An asparagine, set in a helix between acidic residues and a phenylalanine, marks the site studied here on mevalonate kinase from Lachnospiraceae. The binder is a nanobody, and all structures and binding outcomes described are computed rather than measured.

Target: MAHMERIWGARSGHSREIVENVVQYLKEYPANYQGQVDTLLELLYQAFTEYNSDETPEFRKQVDPLDETLRSLVETDEEADEYMNIVFGLCTTYERQGYIEGIKVGARLMMELMEE

Starting nanobody: QVQLQESGGGLVQAGGSLRLSCAASERTSSFYILGWFRQGPGKEREFAAAIIMYGGRTYYADSVKGRFTISRDNDKNTVYLQMNSLKPDDTAVYYCAASSNPLAGSLRDPSGYDYWGQGTQVTVSS

Predicted starting complex, target first:
Amino acid sequence: MAHMERIWGARSGHSREIVENVVQYLKEYPANYQGQVDTLLELLYQAFTEYNSDETPEFRKQVDPLDETLRSLVETDEEADEYMNIVFGLCTTYERQGYIEGIKVGARLMMELMEE
Amino acid sequence: QVQLQESGGGLVQAGGSLRLSCAASERTSSFYILGWFRQGPGKEREFAAAIIMYGGRTYYADSVKGRFTISRDNDKNTVYLQMNSLKPDDTAVYYCAASSNPLAGSLRDPSGYDYWGQGTQVTVSS
């Protein structure tokens, strides 16, 4: 049961649950919106990652072979981890971009669908 | 801007323990590397410990391995350095550091960290 409920987590399409988790996070941790968050969308992404940060099985299937390959190309586990850390940094950049743009597109779609 | 503030330093007898804290003004999960460096009297700043985003893995200088433990608490935006079995040679100013650059080089190189705390003094007496 838990696997089916979590296999995709927030990113697999449970939109009501995702929104509820973000709202719950914002209510429970209002002081955690520290630093310079330029937009509401950036704040929502921050809250989203706190509640819905589980990696999907599909993501892991791609990351594990990359880890193995990079680890085989370098002399130490520390060096491999440094490279993998760069890769994860890039992944979070793309994830943030996709999250923010997806919300913008979804909102515009809903506005157009409700025009009458 | 990101601000880091260390606390928990002080005077301790050899063999004792201290726990340093570093409060961050941004979520610690936003940094690719979080680290502790130290600078002893008349010495250059040297690496002590780091924790990285990938897998939350930790790394230590050989001189502190087995005695020091780095950790973080994302809910409190805080990084910790638990220091056990302290020796007089551990006497130094300890600095918390963070890297927001995904292309930061070696985790042991101070130049890869773009945010630094003001430091907290740790003194270990014989």

Numbering runs sequentially along each chain, not by an antibody scheme. The nanobody's CDR2 loop lies over the target's Asp81, Asn85 and Phe88, while CDR1 reaches Glu50 and CDR3 meets Glu78 and Glu82. Each candidate edits the baseline, the best design so far. Edited residues always belong to the nanobody, and the residues they contact to the target.

## Candidate 1

Ile33Lys and Ile52Arg replace a residue grazing Asn85 and one resting against Asp81 and Asn85, while Gly112Tyr lies off the interface. The combination is predicted to be neutral, so the baseline stays. The pose shifts: Arg52 hydrogen-bonds to Asn85, Thr92 and the Phe88 backbone, but the nanobody's Tyr32 and Met53 lose their backbone bonds to Asn85. Gains and losses may cancel.

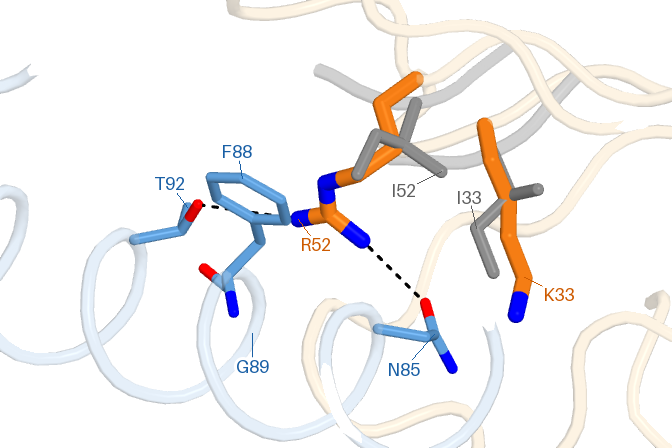
Ile52Arg and Ile33Lys near Asn85, Phe88 and Thr92, with the old binder laid onto the new pose, old side chains gray, new ones orange and target residues blue. Throughout, dashed lines are the polar contacts of just the one model drawn; the text goes by what most predictions agree on, which may be fewer bonds.

## Candidate 2

Arg27Tyr removes a salt bridge to Glu50. Tyr54Trp replaces a ring that hydrogen-bonds to Asp67 and lies against Met84, Asn85 and Phe88, and Tyr59Glu replaces one bonded to Asp81. Computed binding goes down sharply, and the edits are discarded. No reliable pose emerges, though lost polar contacts and a new carboxylate beside Asp81 are plausible causes.

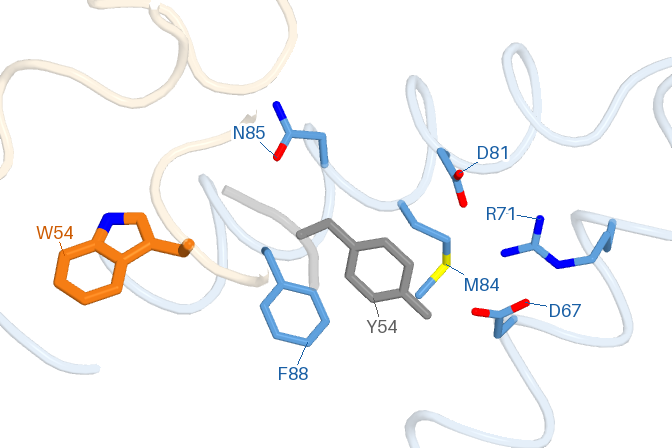
Tyr54Trp laid onto the baseline pose, near Asp67, Met84, Asn85 and Phe88.

## Candidate 3

Ser106His, Leu107Val and Arg108Gln alter a CDR3 stretch where the serine brushes Glu82, the leucine contacts Glu78 and Glu82, and the arginine pairs with Glu78. The set is predicted to be deleterious and is dropped. Its placement is uncertain, but glutamine lacks the charge that complemented Glu78.

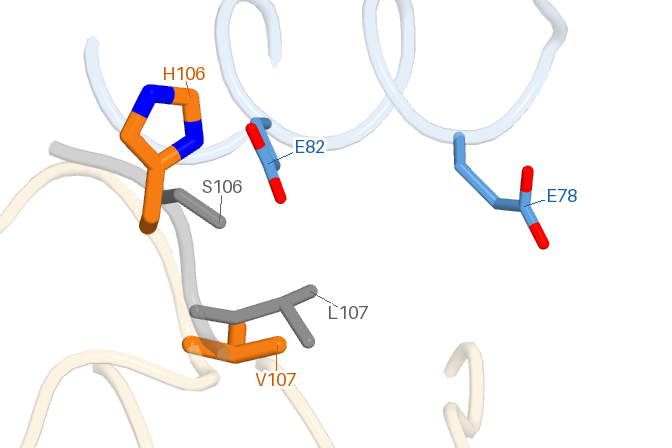
Leu107Val and Ser106His beside Glu78 and Glu82.

## Candidate 4

Tyr59Thr shortens a side chain that touches Glu78 and hydrogen-bonds to Asp81. The edit is predicted to be harmless, without displacing the baseline. Threonine still meets Glu78 but loses Asp81, suggesting that this hydrogen bond is dispensable.

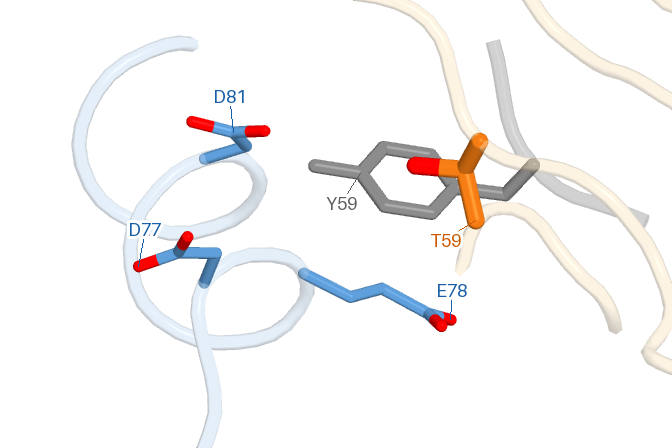
Tyr59Thr with Asp77, Glu78 and Asp81.

## Candidate 5

Ser29Tyr enlarges a residue at the edge of Glu50, Arg57Ser removes a salt bridge to Asp81, and Pro102Arg replaces a proline lying against Gly89. By the model, this candidate is far less likely to bind, and it is set aside. With no dependable pose, the lost charge pair and crowding near Gly89 are only possible explanations.

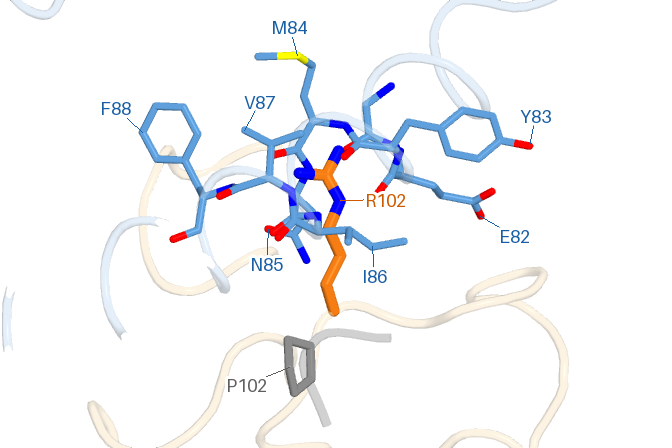
Pro102Arg laid onto the baseline pose, by the target helix from Asp81 to Phe88.

## Candidate 6

Ile52Leu reshapes the contact with Asp81 and Asn85, Leu103Val trims a residue skimming Ile86, and Arg108Leu gives up the Glu78 salt bridge. The modelled interface deteriorates greatly, so none is kept. The complex cannot be placed with confidence. As in candidate 3, position 108 loses its charge, though other edits again cloud the cause.

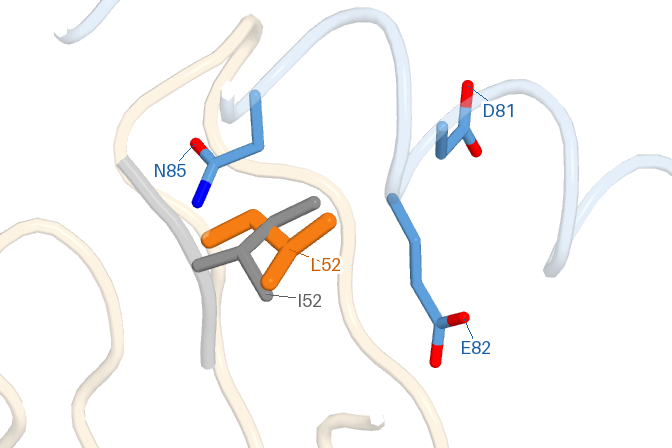
Ile52Leu near Asp81, Glu82 and Asn85.

## Candidate 7

In CDR1, Glu26Arg changes a residue without steady contacts, Ser29Asp one close to Glu50, and Tyr32Pro one that covers Gly89 and bonds to Asn85 through its backbone. Together they are predicted to be harmful and are rejected. The pose is unresolved, but aspartate could repel Glu50, and proline restricts the backbone and removes its amide hydrogen.

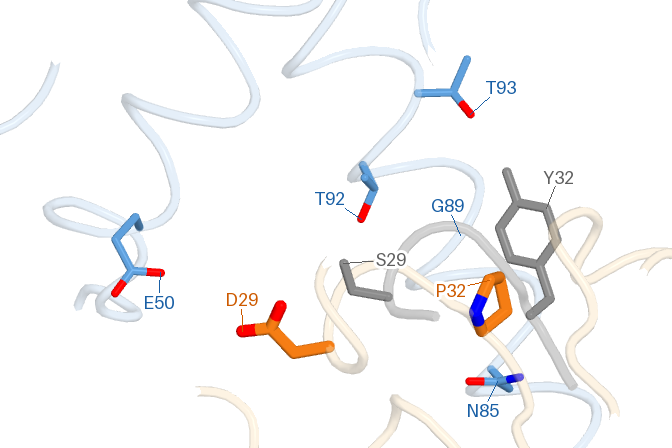
Tyr32Pro and Ser29Asp with Glu50, Asn85 and Gly89.

## Candidate 8

Ile33Gln and Leu103Tyr change marginal contacts with Asn85 and Ile86. Met53Ile alters a residue that touches Phe88 and makes a backbone bond to Asn85. Computed binding goes down, and the baseline stands. No trustworthy contacts are available to explain the loss.

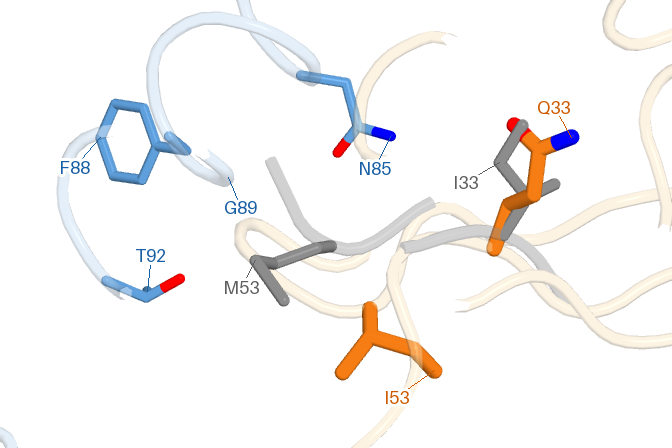
Met53Ile and Ile33Gln laid onto the baseline pose, near Asn85 and Phe88.

## Candidate 9

Leu107Met exchanges the hydrophobic side chain lying against Glu78 and Glu82. The modelled interface holds steady, and leucine stays. Methionine loses Glu78 but keeps the packing and backbone hydrogen bond at Glu82, which may be what matters here.

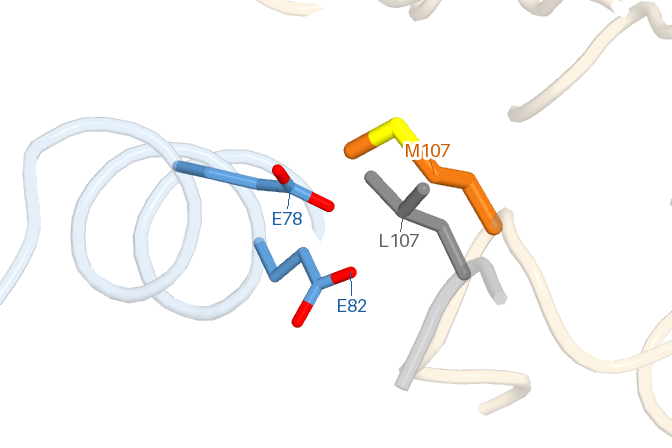
Leu107Met beside Glu78 and Glu82.

## Candidate 10

Tyr32Leu, Tyr54Trp and Tyr59Pro replace the tyrosines contacting Gly89, Asp67 and Asp81, respectively. The trio is predicted to be strongly deleterious and is abandoned. No pose is well supported. Tryptophan lacks the hydroxyl suited to Asp67 and features in a second large loss, although never alone.

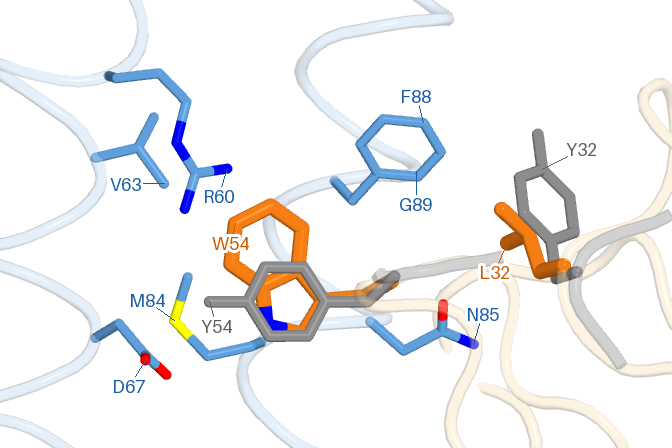
Tyr54Trp and Tyr32Leu with Asp67, Asn85, Phe88 and Gly89.

## Candidate 11

Arg27Glu and Arg57Tyr remove the salt bridges to Glu50 and Asp81, and Gly105Thr adds bulk where the loop grazes Glu82. The model finds this candidate less likely to bind, so it is not carried forward. Its geometry is uncertain, but trading positive for negative charge probably suits this acidic surface poorly.

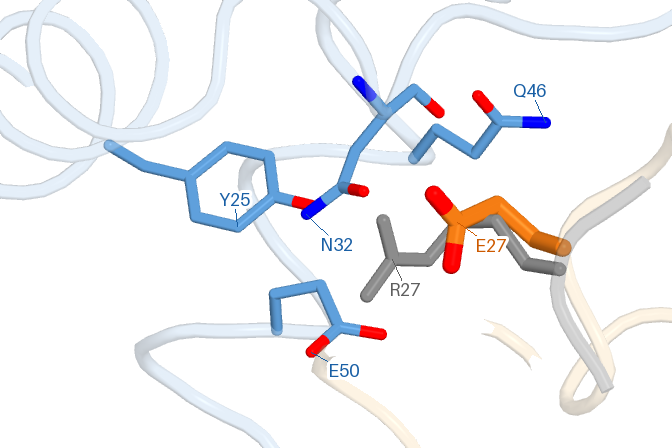
Arg27Glu laid onto the baseline pose, near Tyr25 and Glu50.

## Candidate 12

Ser99Thr adds a methyl group to a CDR3 residue with no lasting target contact. The edit is predicted to be neutral and is not retained. Threonine also stays clear of the target, and a new bond from the nanobody's Tyr32 to the Gly89 backbone brings no evident benefit.

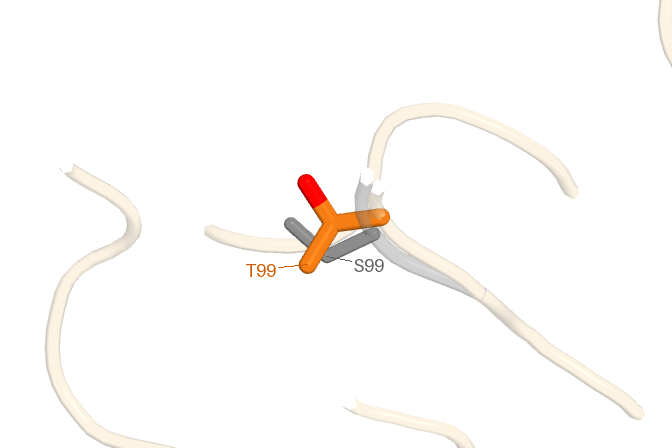
Ser99Thr, with no target residue close enough to draw.

## Candidate 13

Ile52Leu alters the residue against Asp81 and Asn85, Met53Ala shortens the one against Phe88, and Gly56Asp changes a position without steady contacts. The modelled interface improves, and all three enter the baseline. Leu52 and Ala53 keep their predecessors' contacts, Asp56 makes none, and the nanobody's Tyr59 gains a hydrogen bond to the Asp77 backbone. CDR2 may sit better, but no single edit can be credited.

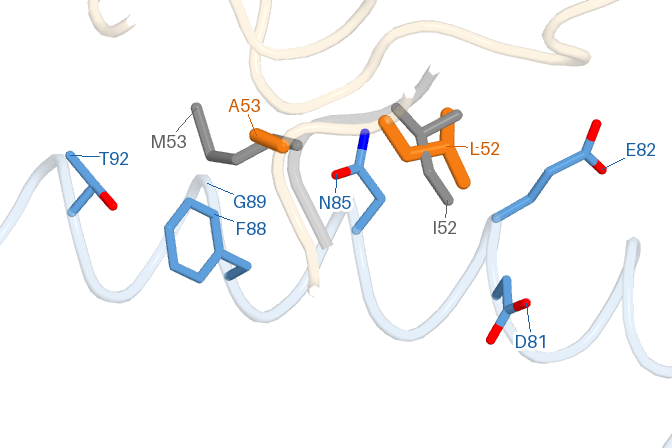
Met53Ala and Ile52Leu with Asp81, Asn85 and Phe88.

## Candidate 14

Asp114Asn neutralizes a CDR3 residue away from the target. Computed binding is essentially unchanged, and aspartate remains. Asparagine makes no steady contact either, and the nanobody's Ser29 loses a hydrogen bond to Glu50 at no apparent cost.

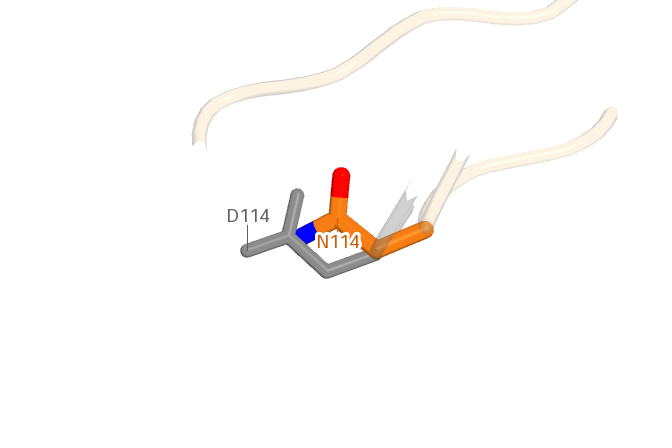
Asp114Asn, with no target residue within drawing range.

## Candidate 15

Gly55Arg places a long, positive side chain at a CDR2 position that had no stable contact. The edit is predicted to be beneficial and joins the baseline. Arg55 forms salt bridges with the target's Glu55 and Asp64, probably extending the interface to carboxylates that glycine could not reach.

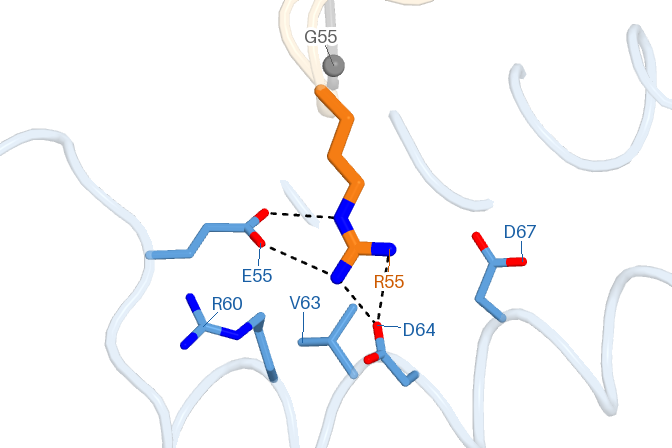
Gly55Arg with the target's Glu55, Arg60, Asp64 and Asp67.

## Candidate 16

Leu52Tyr puts an aromatic ring in place of the leucine against Asp81 and Asn85. By the model, binding is about as likely as before, so leucine is retained. Tyrosine also reaches Glu82, and the nanobody's Ser106 gains a backbone bond there while its Leu107 loses contact with Glu78 and Glu82. The exchange appears even.

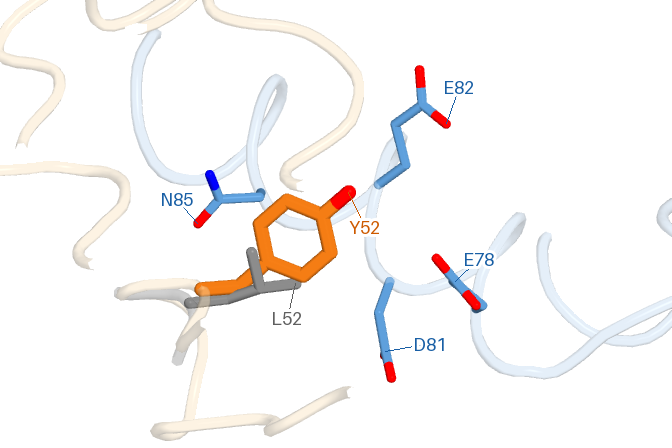
Leu52Tyr near Glu78, Asp81, Glu82 and Asn85.

## Candidate 17

Arg55Asp reverses the charge of the residue paired with the target's Glu55 and Asp64. Computed binding goes down steeply, and arginine stays. No credible pose remains, as might be expected when two salt bridges give way to repulsion.

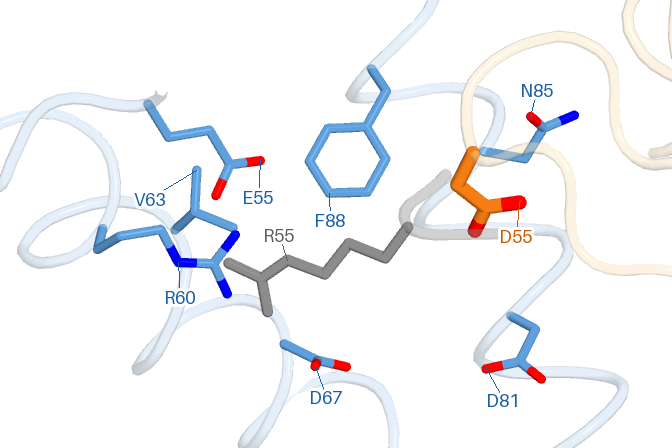
Arg55Asp with the target's Glu55, Arg60 and Asp67.

## Candidate 18

Arg108Ile substitutes a hydrophobic side chain for the salt-bridge partner of Glu78. It is predicted to be harmful and is not adopted. Isoleucine makes no steady contact, and the nanobody's Tyr59 and Leu107 also lose interactions with Glu78. This lone edit suggests that the arginine anchors the region, consistent with candidates 3 and 6.

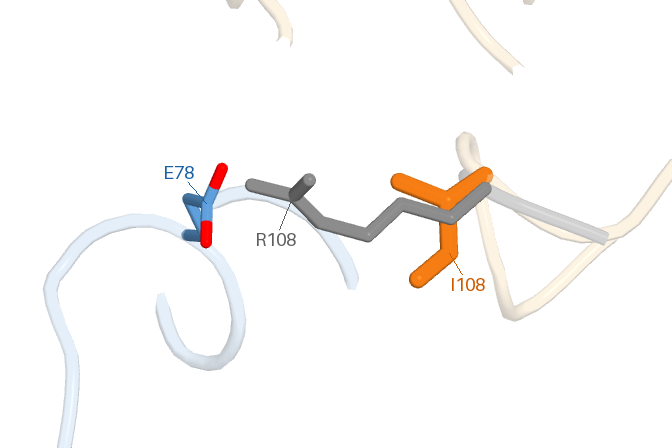
Arg108Ile beside Glu78.

## The final design

The best design is candidate 15, carrying Ile52Leu, Met53Ala, Gly55Arg and Gly56Asp, all in CDR2. It is predicted to be far more likely to bind than the start, with moderate confidence in the modelled interface.

Final nanobody: QVQLQESGGGLVQAGGSLRLSCAASERTSSFYILGWFRQGPGKEREFAAAILAYRDRTYYADSVKGRFTISRDNDKNTVYLQMNSLKPDDTAVYYCAASSNPLAGSLRDPSGYDYWGQGTQVTVSS

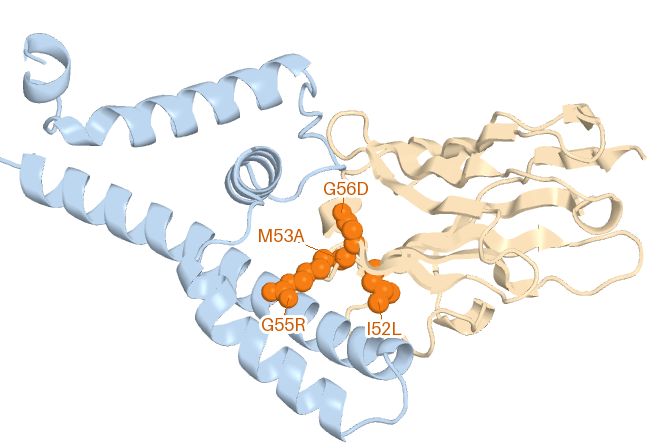
The final complex, with the target pale blue, the binder pale orange and the changed side chains as orange spheres.

## What the target wants

The predictions favor positive side chains facing the target's carboxylates. Single edits support the nanobody's Arg55, against the target's Glu55 and Asp64, and its Arg108, against Glu78. Arg27 and Arg57 pair with Glu50 and Asp81, but are only replaced alongside other edits.

At the center, the favored design holds the target's Asn85 through backbone bonds from positions 32, 53 and 54. Tyr32 and Pro102 cover Gly89, a small alanine suffices beside Phe88, and Tyr54 combines hydrophobic packing with a hydrogen bond to Asp67. There is more latitude at nanobody positions 52 (leucine or tyrosine), 59 (tyrosine or threonine) and 107 (leucine or methionine).

The predictions argue most clearly against an acid at position 55 and an uncharged replacement for Arg108. More tentatively, they disfavor tryptophan at 54, proline at 32 or 59, and new acids directly facing Glu50 or Asp81.